A methionine, set in a strand near alanines, a serine and an isoleucine, marks the site where this nanobody (VHH) is modelled on its target, a DUF4258 domain-containing protein from Actinomycetes. All structures and binding outcomes here are computed, and none comes from an assay.

Target sequence: MRIHLGLVTATPSVERKLRSKHRGLTLADVRAAIQWPAVCASAWDDHPEYGRRLMAIGNDGRGEIVCYLTPIPYWDEDADTWALRTAWRL

Starting binder: EVQLQESGGGLVQAGGSLRLSCAASGSISSYDIMGWYRQAPGKQREVVAVILITGKELYVDSVKGRFTISRDNAKNTVYLQMNSLKPEDTAVYYCNVRTIGLGGLAEWGKGTLVTVSS

This is the structural model for those sequences.
């Protein structure tokens, strides 16, 4: 399969944003919802200013989490490693 | 609150097709995400496909290119077109609607059984 979220990473800045502005959401919560072997639904999202991002929805056992990610490196749609850009708990 | 009723499940040969319908008892326009989930015997319920109120469709990789989610707001109905069915698609399929944000309202249907024989 072309989309494999083998490792989801986040910068300290992204982690702080999730904690402070997204109701205490953590990278661990996101990984539980979308990082392999978790099952998540996904689609590419083309934004005119931010470019192409993967949108993913999964469940961490407490509920649904929506994420936007970019591959590392950003041009490699077959990447195993992905950078979390933002996420919300539903 | 709405109530959801799934239909269209049944027994089908591998390679065949089914169309699931999820009829809501009222307007679905107040819900942000509508979706299909499935649960195979002895396994946890897992997402299959979701459609956002914007029309954006998301799929689990195992069904991409084979399944299509859609909705008809005039009929308050969500559909799942399932093509090229495989035995591993055998499960009870559940419809769900929910809001985005604050631990939002979610409604679940009672499920419809899909059995795919080899």
């Amino acid at each position: 399969m072309r989309i494999h979220l083998g490792l989801v990473t986040a910068t300290p800045s992204v982690e702080r944003k999730l904690r402070s502005k997204h109701r205490g959401l953590t990278l661990a919560d996101v990984r539980a919802a979308i990082q392999w072997p978790a099952v998540c639904a996904s689609a590419w999202d083309d934004h005119p200013e931010y470019g192409r991002r993967l949108m993913a929805i999964g469940n961490d056992g407490r509920g649904e989490i929506v994420c936007y990610l970019t591959p590392i490196p950003y041009w490699d749609e077959d990447a195993d490693t992905w950078a979390l850009r933002t996420a919300w708990r539903l | 609150e709405v109530q959801l009723q799934e239909s269209g499940g049944g027994l089908v040969q591998a390679g065949g097709s089914l169309r699931l319908s999820c009829a809501a008892s009222g307007s679905i326009s107040s819900y942000d995400i509508m979706g299909w989930y499935r649960q195979a015997p002895g396994k946890q319920r897992e997402v299959v496909a979701v459609i956002l109120i914007t029309g954006k469709e998301l799929y689990v990789d195992s069904v991409k290119g084979r399944f299509t989610i859609s909705r008809d707001n005039a009929k308050n109905t969500v559909y799942l077109q399932m093509n090229s069915l495989k035995p591993e698609d055998t499960a009870v399929y559940y419809c769900n609607v929910r809001t985005i944000g604050l631990g939002g309202l979610a409604e679940w249907g009672k499920g419809t059984l899909v059995t795919v024989s080899s």

Numbering runs sequentially along each chain, not by an antibody scheme. Substitutions are always in the binder, and each is made on the reference, the best design so far.

What happens to affinity when E57F and Y59W are introduced? In CDR2, E57 grazes target A43, and Y59 forms a backbone-to-backbone hydrogen bond with target S42.

Prediction: Affinity falls, and no reliable pose emerges. Added aromatic bulk may disturb the backbone pairing, though either substitution could be responsible.

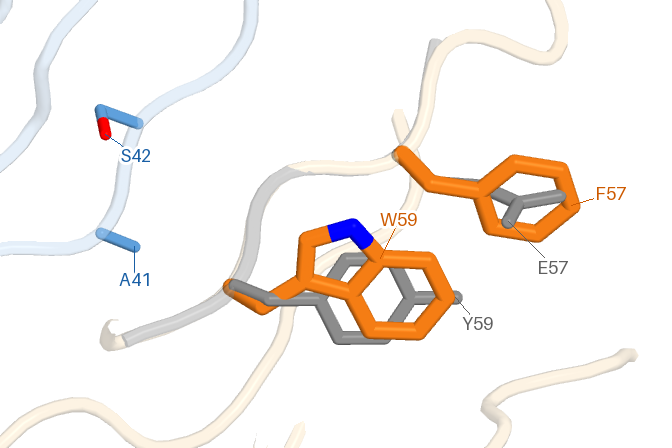
Y59W and E57F near target A41 and S42, with old side chains gray, new ones orange and target residues blue. Dashes in these pictures mark polar contacts in a single prediction; only those that persist from model to model count as bonds in the text.

Which binds more strongly, the reference or a design with L52S and Y59R? L52, in CDR2, rests on target M55, while Y59 pairs with target S42.

Prediction: The reference does, and the design's placement is uncertain. Serine may offer the methionine too little nonpolar surface, but the arginine confounds that reading.

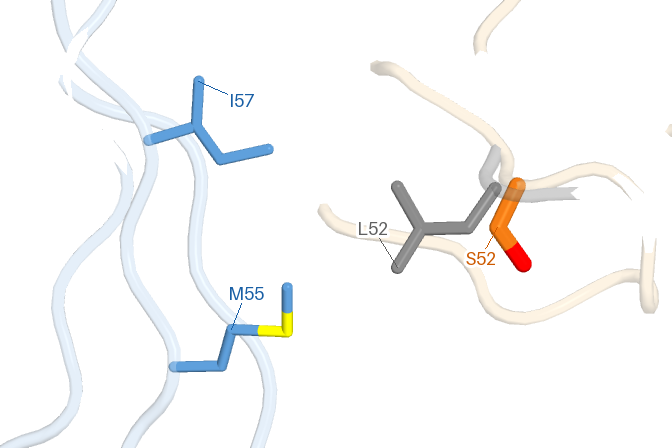
L52S, laid onto the earlier pose, with target M55 and I57.

Does a design with Y59W and G103D bind less or more avidly? Y59 bonds to the backbone of target S42, and G103, in CDR3, has no lasting contact.

Prediction: Less avidly, with no settled pose. Tryptophan at 59 has now lost with different partners, which casts suspicion on it.

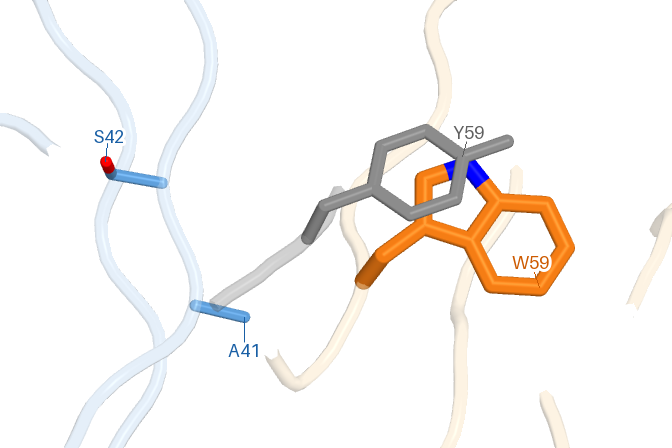
Y59W beside target A41 and S42.

How does binding shift with Y59R and I100W? Y59 pairs with target S42, and I100, in CDR3, lies against target L90.

Prediction: It shifts sharply downward, and the model cannot place the binder reliably. The large indole may crowd the surface around L90, adding to any cost of replacing the tyrosine.

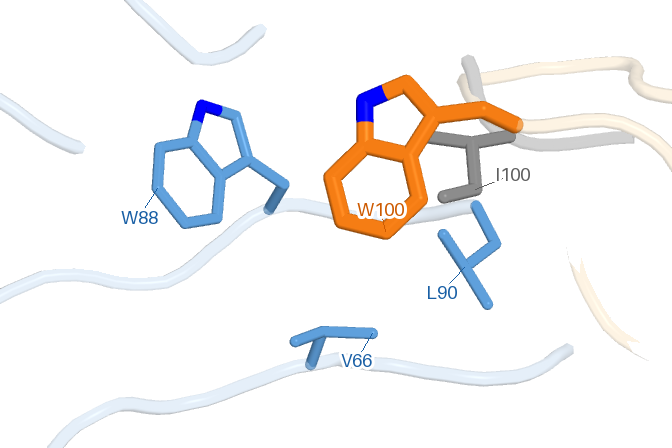
I100W, laid onto the earlier pose, with target V66, W88 and L90.

Do L102F and G103P favor binding or disfavor it? In CDR3, L102 leans on target R23, while G103 stays clear of the target.

Prediction: They favor it, and this design becomes the reference. F102 keeps the R23 contact, and P103 makes no steady one. An aromatic face can stack on arginine, and proline may stiffen the loop, so either could help.

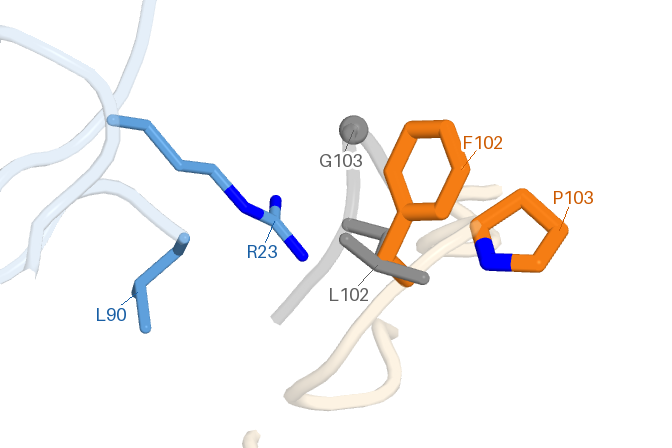
L102F and G103P with target R23 and L90.

How does a design with L58I, R98Q and F102L compare? L58, in CDR2, nestles among target A41, S42, A43, M55 and I57. R98, in CDR3, forms a salt bridge with target E64, and F102 meets target R23.

Prediction: It probably underperforms the reference by a wide margin, and lacks a dependable pose. Isoleucine branches close to the backbone and may fit the leucine's niche poorly, though the other substitutions could share the blame.

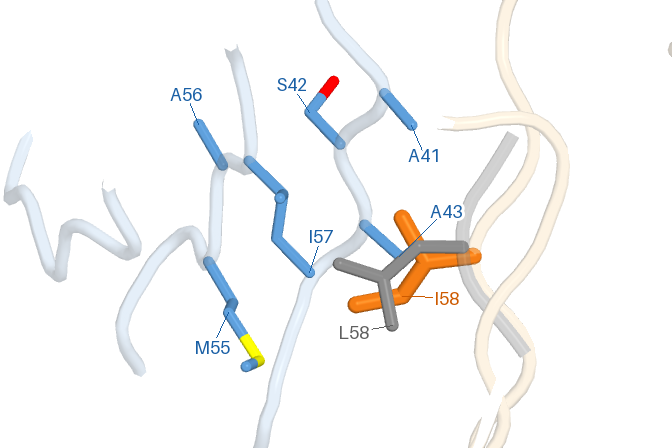
L58I with target A41, S42, A43, M55, A56 and I57.

What do G101K and F102N do to affinity? In CDR3, G101 has no stable contact, and F102 lies on target R23.

Prediction: Affinity falls steeply, with no trustworthy pose. A small polar amide is plausibly a poor stand-in for a ring against arginine.

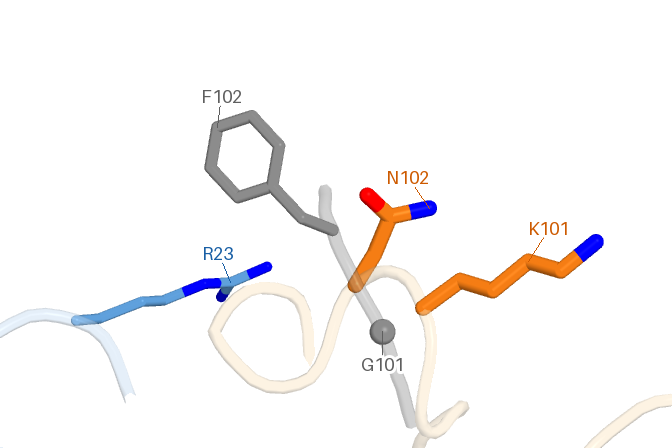
F102N and G101K, laid onto the earlier pose, with target R23.

How does a design with L58F and Y59G rank against the reference? L58 sits between the target's A41–A43 stretch and its M55 and I57, and Y59 pairs with target S42.

Prediction: The reference binds far more strongly, and the design finds no clear pose. Phenylalanine may overfill the niche, and glycine may loosen the adjoining backbone.

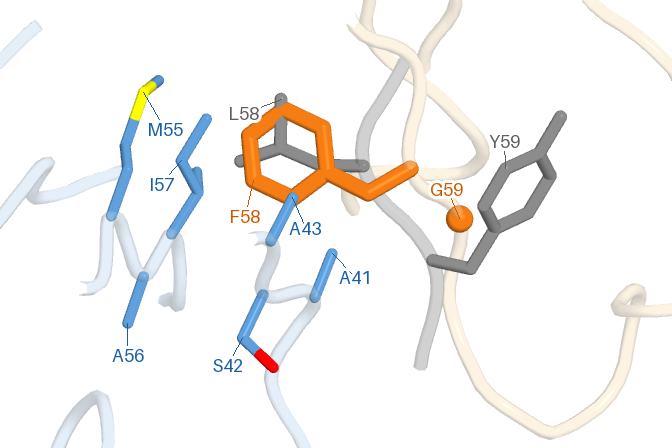
L58F and Y59G with target A41, S42, A43, M55, A56 and I57.

Is binding less or more avid with K56L and G101K? K56, in CDR2, hydrogen-bonds to the backbone of target W44, forms a salt bridge with target D45 and touches target M55. G101 has no steady partner.

Prediction: More avid, so both are carried forward. L56 gives up the polar bonds and lies against target A43, D45 and M55, while binder L58 also reaches target A56. Nonpolar packing may be worth more here than an exposed salt bridge. K101 makes no steady contact, but its presence in a winner suggests that F102N drove the earlier loss.

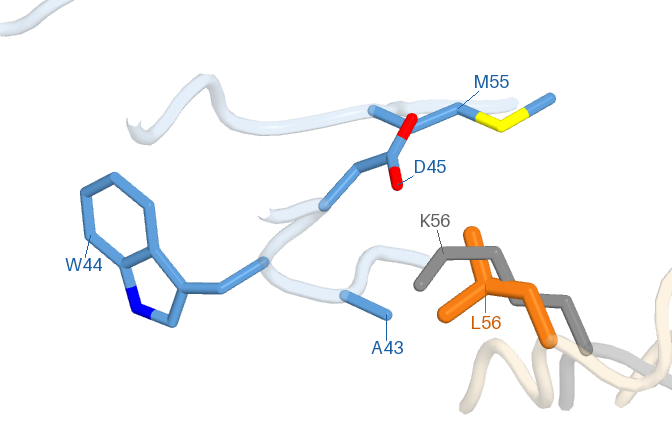
K56L with target A43, W44, D45 and M55.

Which way does binding move with L52Y, L56M and Y59T? L52 touches target M55, L56 covers target A43, D45 and M55, and Y59 pairs with target S42.

Prediction: It moves far downward, leaving the pose unresolved. Larger or longer side chains may compete for room around M55, and the tyrosine at 59 is gone too.

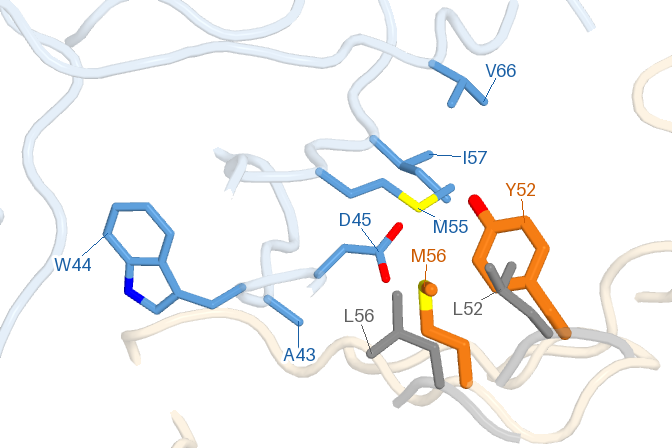
L56M and L52Y, laid onto the earlier pose, with target A43, W44, D45, M55, I57 and V66.

Do L52F, L58I and Y59N help or hinder binding? L52 and L58 both meet target M55, L58 also spans the target's A41–A43, and Y59 bonds to target S42.

Prediction: They hinder it greatly, and no convincing pose remains. A ring at 52 may again be too bulky, but changes at 58 and 59 also recur among the losers.

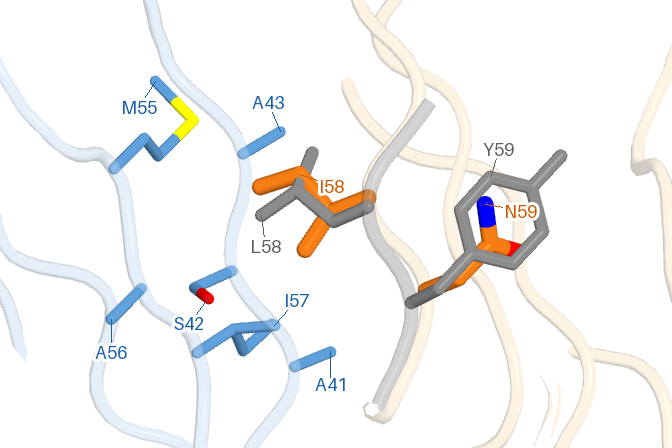
L58I and Y59N with target A41, S42, A43, M55, A56 and I57.

How does a design with I33L, E57L and R98N fare? I33, in CDR1, touches target L90, E57 skims target S42 and A43, and R98 contacts target E64 and L90.

Prediction: It probably outperforms the reference, and replaces it. L33 brushes target I57 and L90, binder L57 skims target A43, and N98 keeps only L90. Framework Q44 gains hydrogen bonds to the backbone of target N59 and G61, while binder Y59 and K64 lose theirs to target S42. The binder seems to settle differently, and no single substitution can be credited.

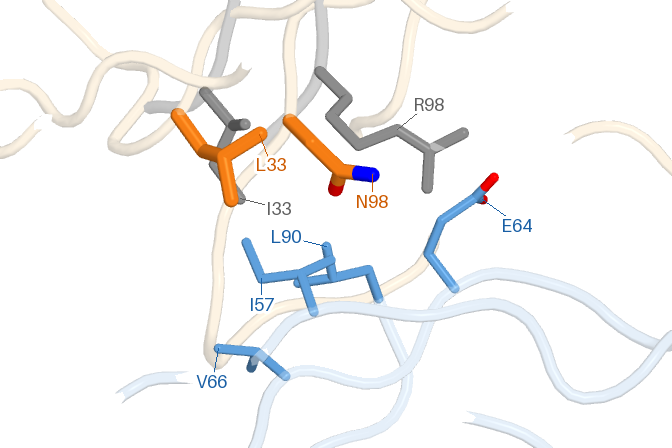
I33L and R98N with target I57, E64, V66 and L90.

What becomes of affinity with L58I and Y59D? L58 fills its niche beside target M55 and I57, while Y59 now only skims target C40, A41 and S42.

Prediction: Affinity falls sharply. I58 no longer reaches target I57, and D59 just grazes target A41. Binder V47 loses target C40, and binder I100 loses target V66, suggesting that a poor local fit loosens the wider interface.

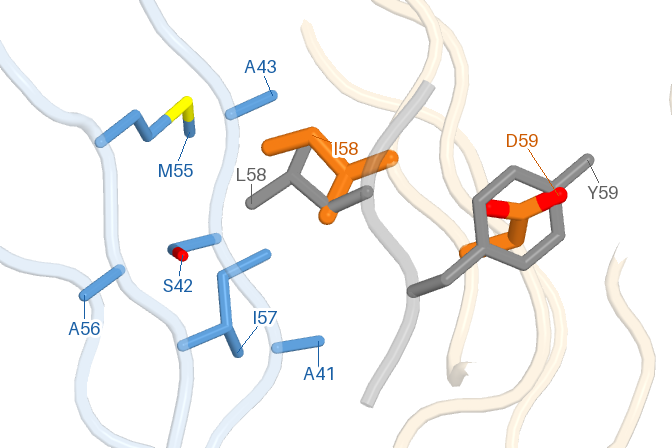
L58I and Y59D with target A41, S42, A43, M55, A56 and I57.

Which is stronger, the reference or a design with L33K and T99R? L33 lightly touches target I57 and L90, and T99, in CDR3, has no regular contact.

Prediction: The reference, by far. K33 forms a salt bridge with target E64 and touches target L90, which R99 also grazes. Binder Y37 and Y59 regain hydrogen bonds, but binder Q44 loses its hold on target N59 and G61. That hold may matter more than the new charge pair.

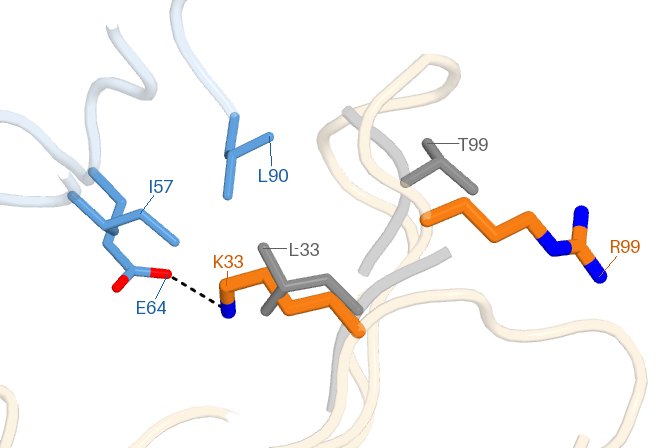
L33K and T99R with target I57, E64 and L90.

Does a design with Y59V and N98V bind less or more avidly? Y59 brushes target C40, A41 and S42, and N98 rests on target L90.

Prediction: Much less avidly. V98 keeps L90, but V59 loses touch with the target, and binder V47, I100 and K101 slip off target C40, V66 and W88, respectively. The tyrosine may support the pose more than its light contacts imply.

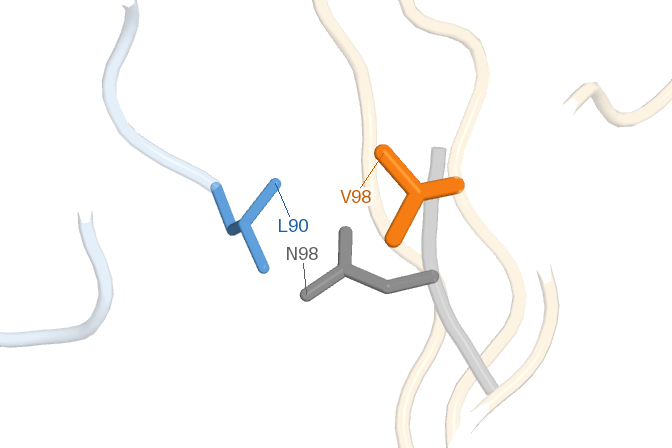
N98V with target L90.

How does binding respond to L57Y, Y59H and K101R? Binder L57 grazes target A43, Y59 skims the target's C40–S42, and K101 now lies on target W88.

Prediction: It shifts steeply downward, with no secure pose. Histidine's smaller ring may not substitute for tyrosine, but no contacts are available to settle the cause.

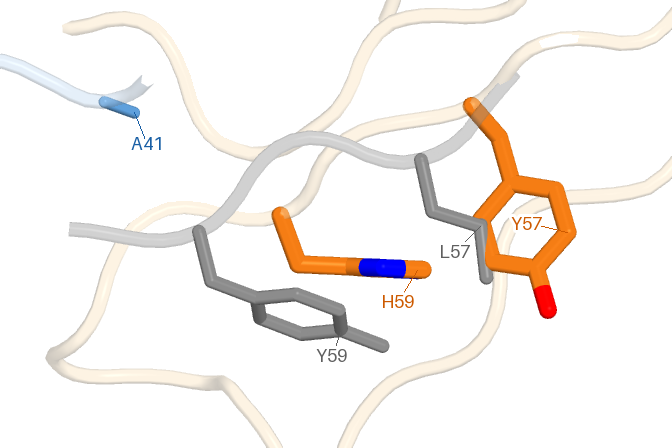
Y59H and L57Y with target A41.

Is binding favored or disfavored by V50I, L56F and T99L? V50, in CDR2, touches target I57, L56 lies on target A43 and D45, and T99 has no steady partner.

Prediction: It is strongly disfavored. I50 keeps its contact, L99 finds none, and F56 adds target W44 and M55. Yet binder V47 and I100 lose target C40 and V66, so extra bulk may prop the surfaces apart.

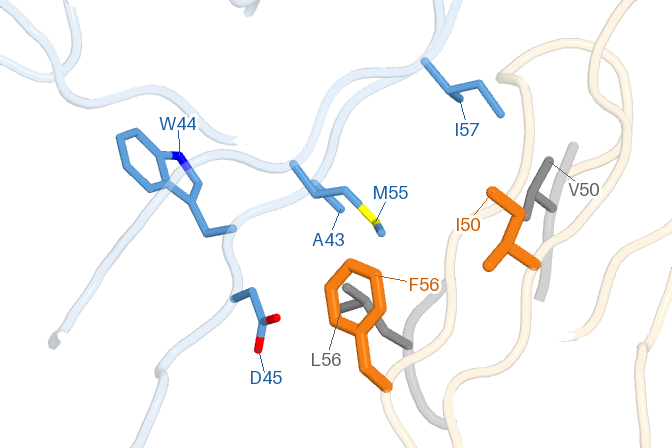
L56F and V50I with target A43, W44, D45, M55 and I57.

How does a design with L58I, Y59S and K101D measure up? L58 occupies its niche by target M55 and I57, Y59 brushes the target's C40–S42, and K101 rests on target W88.

Prediction: It probably falls far short of the reference. I58 again misses target I57, S59 only grazes target A41, and D101 leaves W88. Binder Y37 gains target L90, but binder V47 and I100 lose packing. Aspartate is short and anionic, probably a poorer match than lysine for a tryptophan ring.

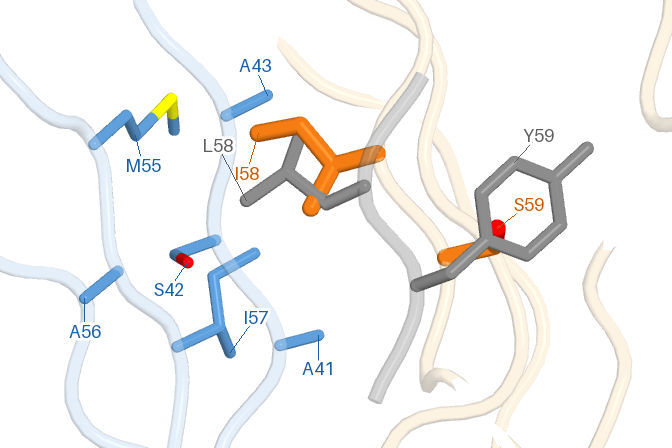
L58I and Y59S with target A41, S42, A43, M55, A56 and I57.

What happens to affinity with L52T and T54D? In CDR2, L52 touches target M55, and T54 has no lasting contact.

Prediction: Affinity rises, and both are kept. T52 still meets M55, D54 makes no steady contact, and binder L33 settles onto target L90. Threonine is compact but retains a methyl group that serine lacks, which may suit this spot, though the contacts explain little of the gain.

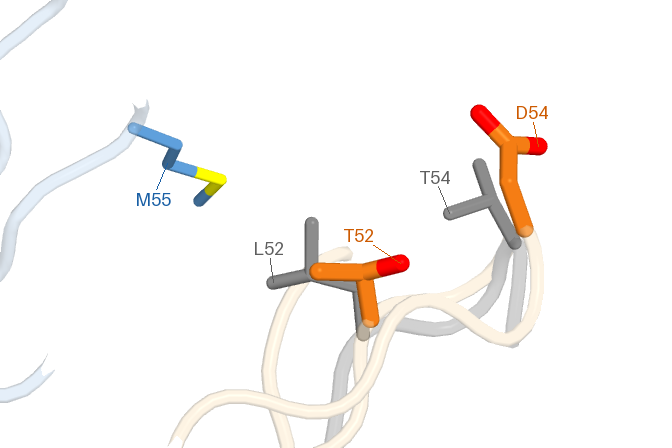
L52T and T54D with target M55.

That design is the best overall, predicted to bind far better than the starting binder and with a confidently modelled interface. It carries I33L, L52T, T54D, K56L, E57L, R98N, G101K, L102F and G103P.

Final binder: EVQLQESGGGLVQAGGSLRLSCAASGSISSYDLMGWYRQAPGKQREVVAVITIDGLLLYVDSVKGRFTISRDNAKNTVYLQMNSLKPEDTAVYYCNVNTIKFPGLAEWGKGTLVTVSS

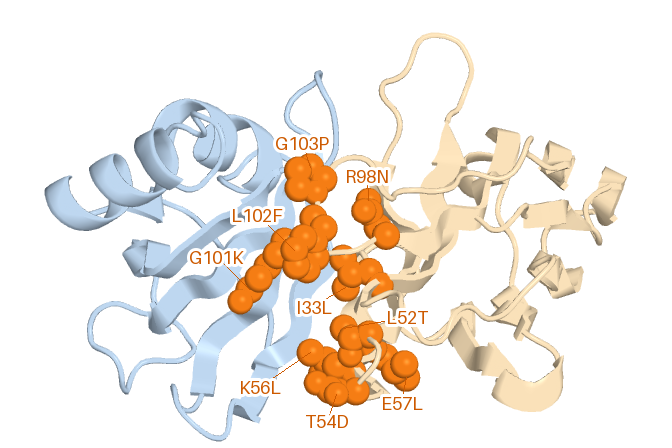
The whole final complex, with the target pale blue, the binder pale orange and the changed side chains as orange spheres.

What does this target want from a binder? The predictions favor modestly sized, mostly nonpolar side chains over its A41–A43, M55 and I57: leucine at binder 58 and 56, valine at 47 and 50, and threonine at 52. They also favor keeping binder Y59, since every design that replaces it loses, though always alongside other substitutions.

In the final model, binder Q44 and R45 supply polar anchors to target N59, G61 and E64. Binder L33 covers target L90, I100 and K101 gather on target W88, and the favored F102–P103 pair meets target R23 through the proline.

The predictions discourage rings at binder 52, 56 and 58, isoleucine at 58, tryptophan at 100, and salt bridges or extra bulk gained at the cost of contacts elsewhere.